# Side-chain replacements in a nanobody against an AsnC/Lrp ligand-binding domain

The target was an AsnC/Lrp transcription regulator protein, or possibly just its ligand-binding domain, from an unclassified member of Candidatus Bathyarchaeota. The binding site was a largely hydrophobic surface of β-strands with an adjoining loop.

Target sequence: MVSIAYILINMDIGKGSVLTEALKEIPEIKELYNVYGIYDYVVRVEAETIDQLKYIIAKKIRPLNHIKSTLTMIAIE

Starting nanobody (VHH), 119 residues: QVQLVESGGGLVQAGGSLRLSCAASGITSSLLLMGWYRQAPGKERELVAGILIRYGVKYYADSVKGRFTISRDNAKNTVYLQMNSLKPEDTAVYYCAAIFIGEGAYEYWGQGTQVTVSS

Backbone model:
Amino acid sequence: MVSIAYILINMDIGKGSVLTEALKEIPEIKELYNVYGIYDYVVRVEAETIDQLKYIIAKKIRPLNHIKSTLTMIAIE
Amino acid sequence: QVQLVESGGGLVQAGGSLRLSCAASGITSSLLLMGWYRQAPGKERELVAGILIRYGVKYYADSVKGRFTISRDNAKNTVYLQMNSLKPEDTAVYYCAAIFIGEGAYEYWGQGTQVTVSS
């Protein structure tokens, strides 16, 4: 049983390598893609429960330096 | 070539409805997300509604919740935006957008369709 979220991330200009390395250190991020467009990254986050998923997003991802904005879509299967 | 073609825009009275369509063609990669952005004169482009194609999970901006409905026809790689109870502040160019996953993620845009809501 897996709770899934996709997060679209905009970042501060010129900080892509720093943010990328920080995101790679988060084990619940199972896929990380550089996006060529308005957003800078798309990440897939997986957790056992929705509460754990929300915790990871709020406590591990959103506090990261250099994130300008995010859009989160939670997929529940 | 991925191409996104919007249709369904136009002029409508406040309280009216419009249905936008966006057909995606030329797909050679996994389609992750399709959605609708809008941009009013002098404002930044904002995401209005989106759908994770594989999962059917939908997103709506707070300003349109309860009034707009995004839906899909996966057989045609087409998404729709049903816009009800339209307000003058909904006036904007509406852009279809899609994110495809292959070796990387690529975001594609349509040319936009004008929606004008008069009071």

Residues are numbered sequentially along each chain, not by an antibody scheme. All structures were modelled, and whether a replacement strengthened, weakened or preserved binding was decided by computation, not measurement. Each variant was made from the best design so far, called the parent, and compared with it.

## 1. A105T

After A105T in CDR3, the binder was predicted to bind as before. Like alanine, threonine packed on the target's Tyr33 and Val35 and made a backbone hydrogen bond with its Tyr36. A second backbone bond, to the target's Asn34, disappeared without evident cost. The parent was retained.

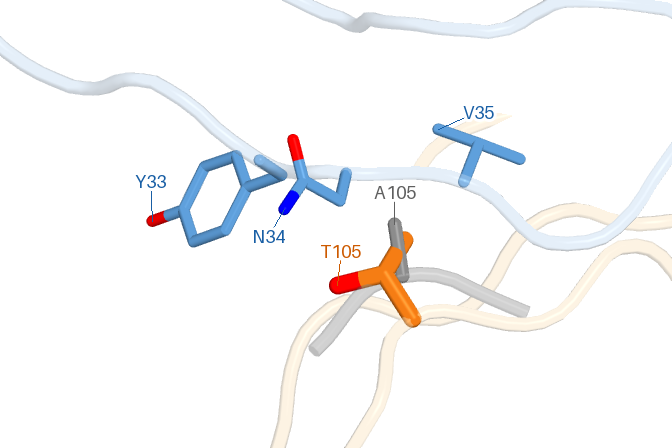
A105T beside target Tyr33, Asn34 and Val35, with the old side chain gray, the new one orange and target residues blue. Throughout, dashed lines are the polar contacts of just the one model drawn; the text goes by what most predictions agree on, which may be fewer bonds.

## 2. Y55L

The Y55L variant, altered in CDR2, was no different from the parent in predicted binding. Tyrosine had packed on the target's Tyr6 and Ala75 and hydrogen-bonded to its Arg44; leucine kept only the Tyr6 contact. New packing by the binder's Leu33 and Val57, on target Leu8 and Met73 respectively, may have compensated. Tyrosine stayed.

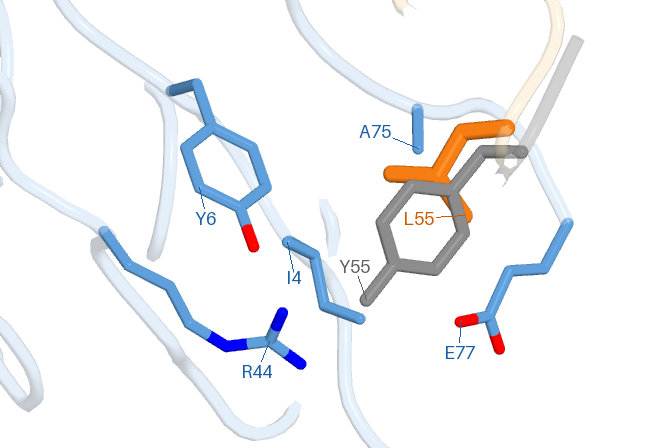
Y55L with target Ile4, Tyr6, Arg44, Ala75 and Glu77.

## 3. I101N

The computed verdict on I101N, in CDR3, was a loss of binding. Isoleucine had rested against the target's Tyr33, whereas asparagine could not be placed reliably. A polar amide was probably a poor substitute for hydrocarbon against that ring, and the replacement was dropped.

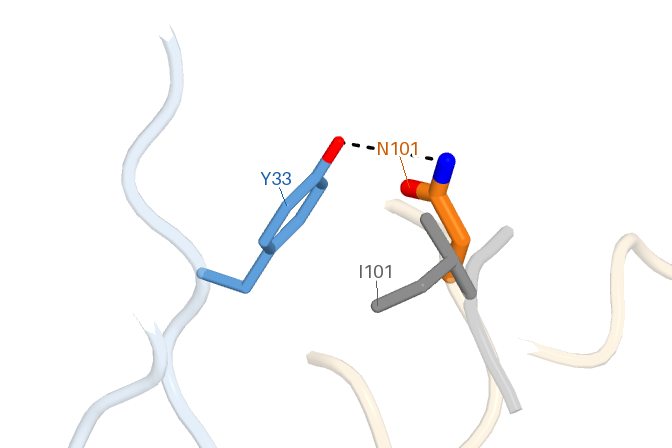
I101N next to target Tyr33.

## 4. Y55F

With Y55F, the binder was expected to bind about as well as the parent. Phenylalanine kept the packing on target Tyr6 and Ala75 and added Ile4, but lacked the hydroxyl to bond with Arg44. The binder's Ala105 also lost its backbone bond to target Tyr36. As with leucine, the Arg44 bond appeared dispensable, but the parent stood.

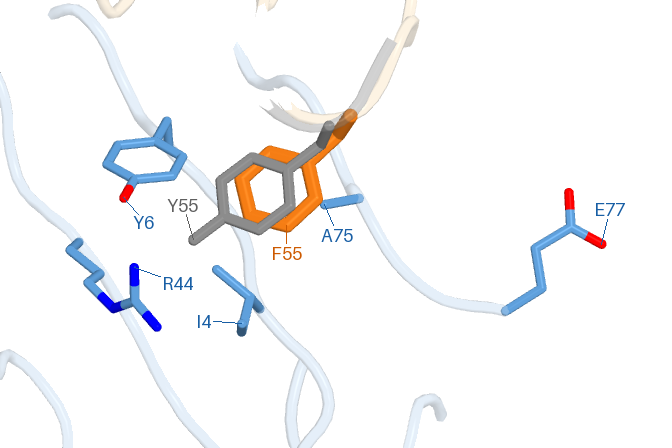
Y55F among target Ile4, Tyr6, Arg44, Ala75 and Glu77.

## 5. L52Y

The L52Y variant, in CDR2, was predicted to be a far weaker binder than the parent. Leucine had packed on the target's Tyr6 and Met73, and the model gave tyrosine no dependable position. Its larger, rigid ring may not have fitted that space. Leucine was kept.

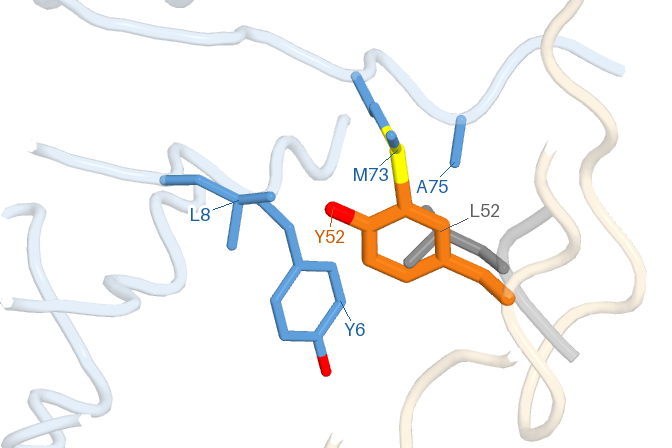
L52Y with target Tyr6, Leu8, Met73 and Ala75.

## 6. I101Y

For I101Y, the prediction was a loss of binding. Isoleucine's contact with target Tyr33 gave way to an uncertain arrangement, with no established stacking between the rings. Together with asparagine, this suggested a preference for a moderately sized aliphatic side chain. The variant was discarded.

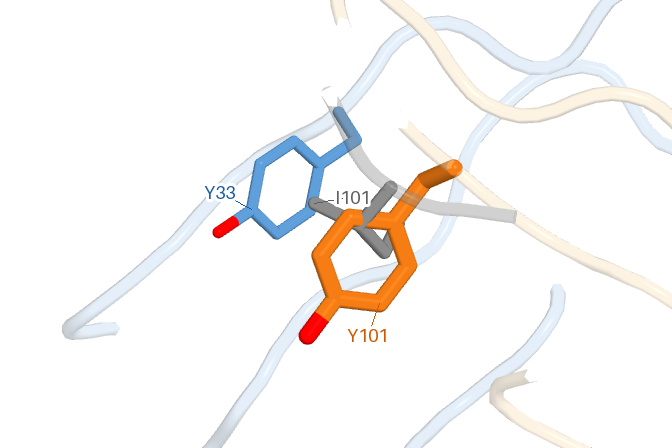
I101Y next to target Tyr33.

## 7. V57S

After V57S in CDR2, the binder was predicted to bind more tightly. Valine had simply packed on the target's Ala75, while serine hydrogen-bonded to the backbone of its Ile74 and Ile76. Exposed backbone groups along a strand offer polar partners even where the side chains are hydrophobic, and a small hydroxyl group apparently exploited them. This variant became the parent.

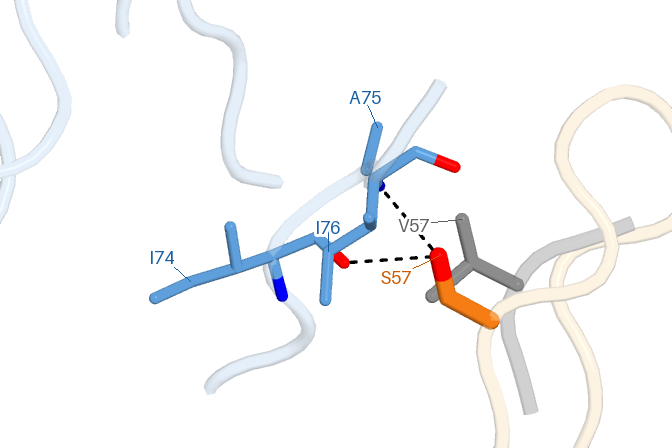
V57S alongside target Ile74, Ala75 and Ile76.

## 8. E107M

The E107M variant, in CDR3, was a far stronger predicted binder than the parent. Both residues made a backbone hydrogen bond with target Tyr36 and packed on Gly37. Methionine gave up glutamate's hydrogen bond to the backbone of target Ile38, but packed on both Ile38 and Tyr39.

Elsewhere, the binder's framework Tyr37 gained a hydrogen bond and packing with target Tyr39, its Tyr55 reached target Ile4, and its Ala105 lost contact with target Tyr33. A flexible, nonpolar chain probably suited this hydrophobic loop better than a carboxylate, which is costly to remove from water. E107M was carried forward with V57S.

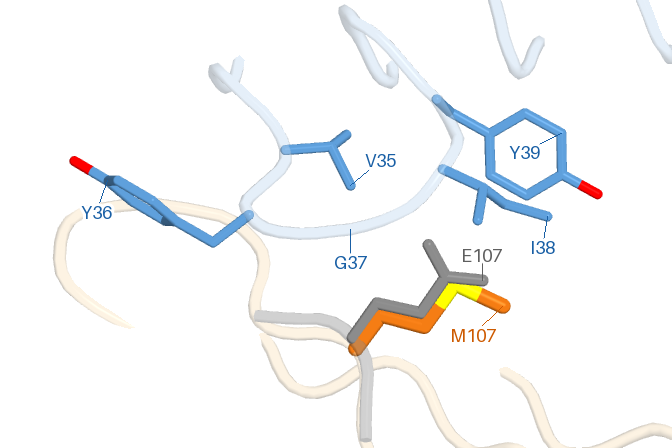
E107M against target Val35, Tyr36, Gly37, Ile38 and Tyr39.

## 9. Y55R

The computed result for Y55R was a large loss of binding. In this parent, tyrosine packed on target Ile4 and Ala75 and bonded to Arg44; arginine's placement could not be trusted. Since leucine and phenylalanine had been tolerated earlier, the likely problem was a positive charge on a hydrophobic patch near the target's own arginine. Tyrosine remained.

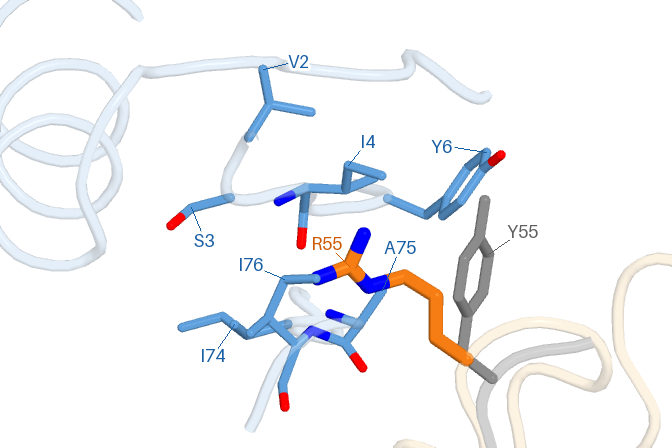
The Y55R variant laid onto the parent's pose, with target residues including Ile4, Tyr6, Ile74, Ala75 and Ile76.

## 10. I101L

After I101L, predicted binding stayed about the same. Leucine packed on the target's Tyr33 just as isoleucine had. Set against asparagine and tyrosine, this suggested that size and aliphatic character mattered more here than branching. The parent kept isoleucine.

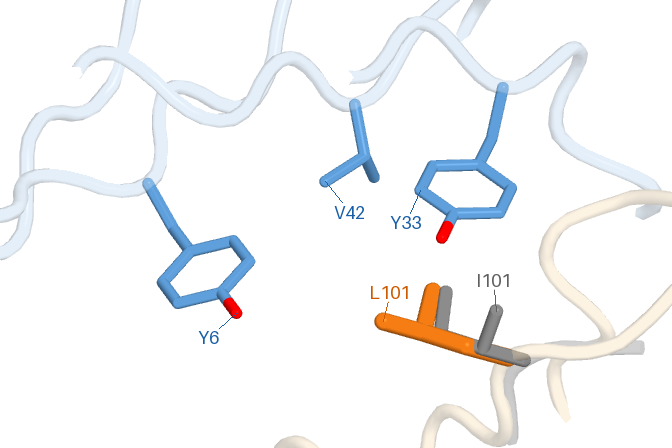
I101L with target Tyr6, Tyr33 and Val42.

## 11. K58T

The K58T variant, in CDR2, matched the parent in modelled binding. Lysine and threonine each only grazed the target's Met73, so the charge and length of this side chain probably mattered little to the interface. The replacement was not adopted.

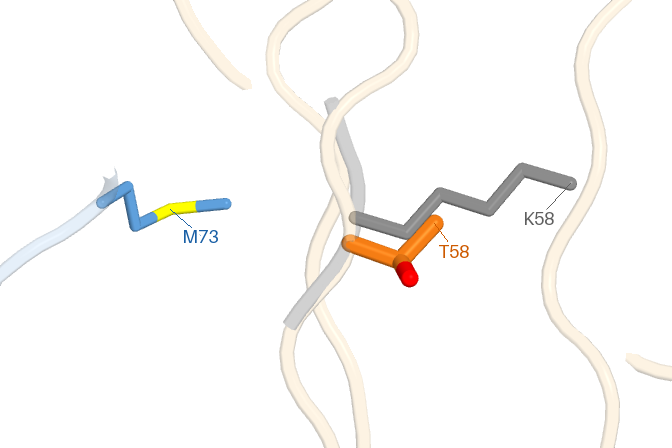
K58T near target Met73.

## 12. I99L

The prediction for I99L, in CDR3, was a loss of binding. Isoleucine had packed on target Tyr39, whereas leucine merely brushed Leu8 and Val35. The binder's Met107 also lost its packing on target Gly37 and Ile38, although its Tyr55 gained contact with target Glu77. Here branching seemed to matter, perhaps because isoleucine helped support Met107 against the loop. Isoleucine was retained.

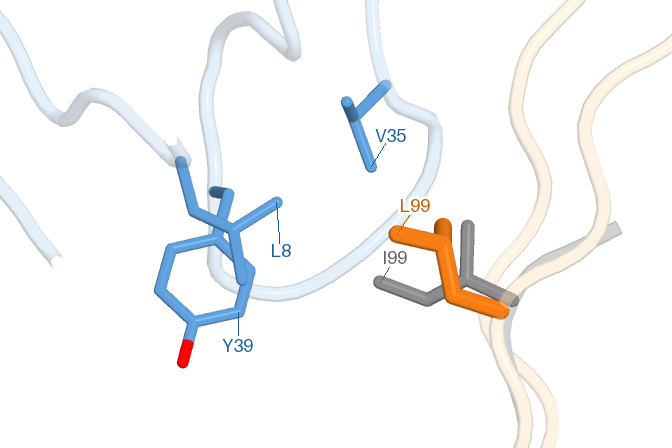
I99L with target Leu8, Val35 and Tyr39.

## 13. M107H

With M107H, the binder was expected to bind far more loosely. Histidine preserved the backbone bond with target Tyr36 and the packing on Gly37, Ile38 and Tyr39, so its own contacts did not explain the result. However, the binder's Tyr37 and Ile99 both stopped packing on target Tyr39, while its Tyr55 picked up target Glu77. A rigid, polar ring may have disturbed the cluster that methionine accommodated. Methionine stayed.

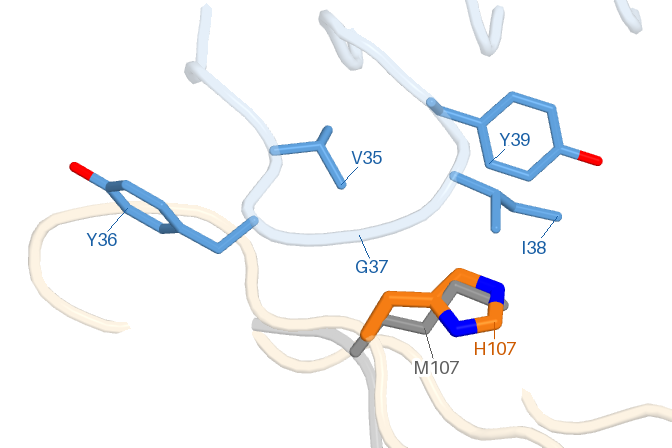
M107H against target Val35, Tyr36, Gly37, Ile38 and Tyr39.

## 14. Y106L

The Y106L variant, in CDR3, was indistinguishable from the parent in predicted binding. Leucine packed on the target's Tyr36 as tyrosine had, suggesting that this contact did not require an aromatic ring. The binder's Tyr55 shifted from target Ile4 to Tyr6 and Ile76. The parent was unchanged.

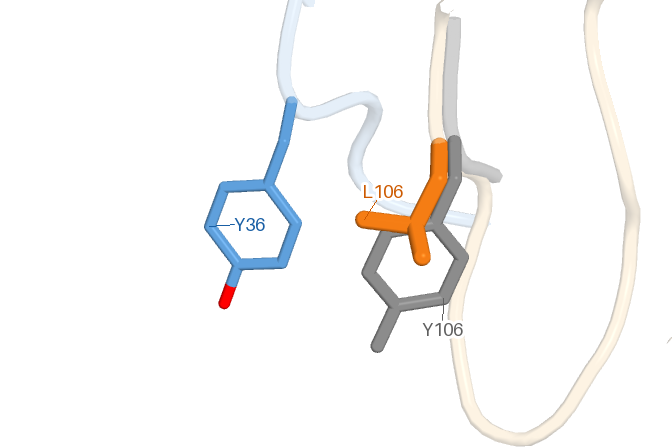
Y106L beside target Tyr36.

## 15. A105V

The computed outcome of A105V was a large loss of binding. Valine kept alanine's packing on target Val35 and backbone bond with Tyr36, and added contact with Tyr33, but lost the backbone bond to Asn34. The binder's Tyr59 and Met107 lost their packing on target Met73 and Gly37, respectively, while its Tyr55 gained target Glu77.

Similarly shaped threonine had lost the same bond without penalty, so neither that loss nor bulk alone explained the result. Threonine's hydroxyl, or the earlier parent in which it was tried, may have made the difference. Alanine was kept.

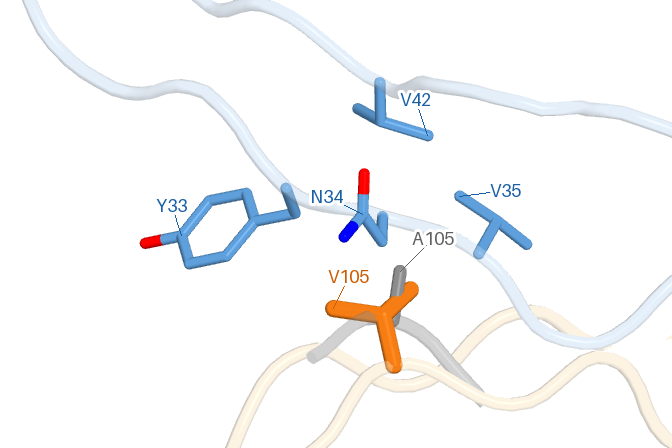
A105V with target Tyr33, Asn34, Val35 and Val42.

## 16. M34L

After M34L in CDR1, the binder was predicted to bind more tightly. Neither residue made a lasting contact with the target. The binder's Tyr55 gained packing on target Tyr6 and Ile76, while its Ile99 left target Tyr39. These shifts did not clearly explain the gain, though this position usually faces the nanobody's core and may have influenced how the loops sat. The replacement was kept.

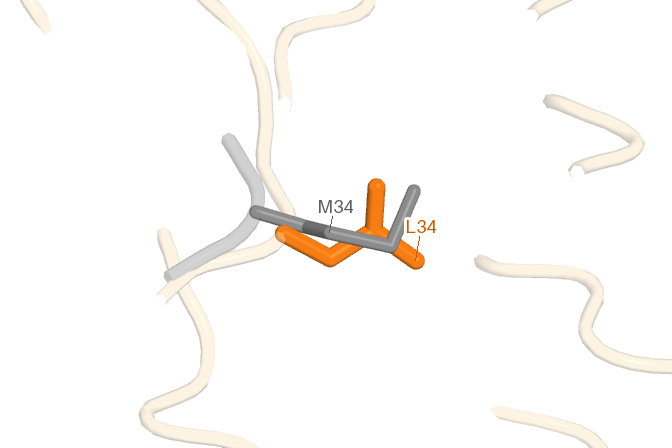
M34L, with no target residue close enough to be drawn.

## The resulting design

The best design combined M34L, V57S and E107M. It was predicted to bind far better than the starting nanobody, and its interface was modelled with confidence.

Final sequence: QVQLVESGGGLVQAGGSLRLSCAASGITSSLLLLGWYRQAPGKERELVAGILIRYGSKYYADSVKGRFTISRDNAKNTVYLQMNSLKPEDTAVYYCAAIFIGEGAYMYWGQGTQVTVSS

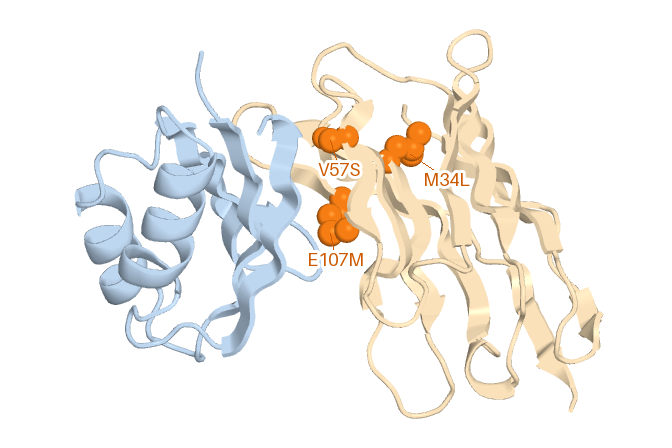
The final complex, with the target pale blue, the binder pale orange and the side chains that differ from the start as orange spheres.

## What this target wants from a binder

The predictions favored backbone hydrogen bonds surrounded by well-fitted nonpolar packing. In CDR3, the binder's Ala105 and Met107 paired with the backbone of target Asn34 and Tyr36. Methionine at binder position 107, chosen over glutamate or histidine, covered the target's Gly37–Tyr39 loop together with framework Tyr37 and Trp109. Supporting binder positions favored isoleucine at 99, isoleucine or leucine at 101, tyrosine or leucine at 106, and leucine at 34, away from the target.

In CDR2, the predictions favored leucine at 52 against target Met73, an uncharged, hydrophobic or aromatic residue at 55 near target Tyr6, and serine at 57, which in the final model bonded to the backbone of target Ile74 and Ala75. The binder's Leu32, Leu33, Leu47 and Tyr59 also packed on the strands but were never varied.

The predictions argued against tyrosine at binder position 52, arginine at 55, leucine at 99, asparagine or tyrosine at 101, and valine at 105. Hydrophobicity alone was not enough: shape, and the effect on neighboring contacts, appeared to matter too.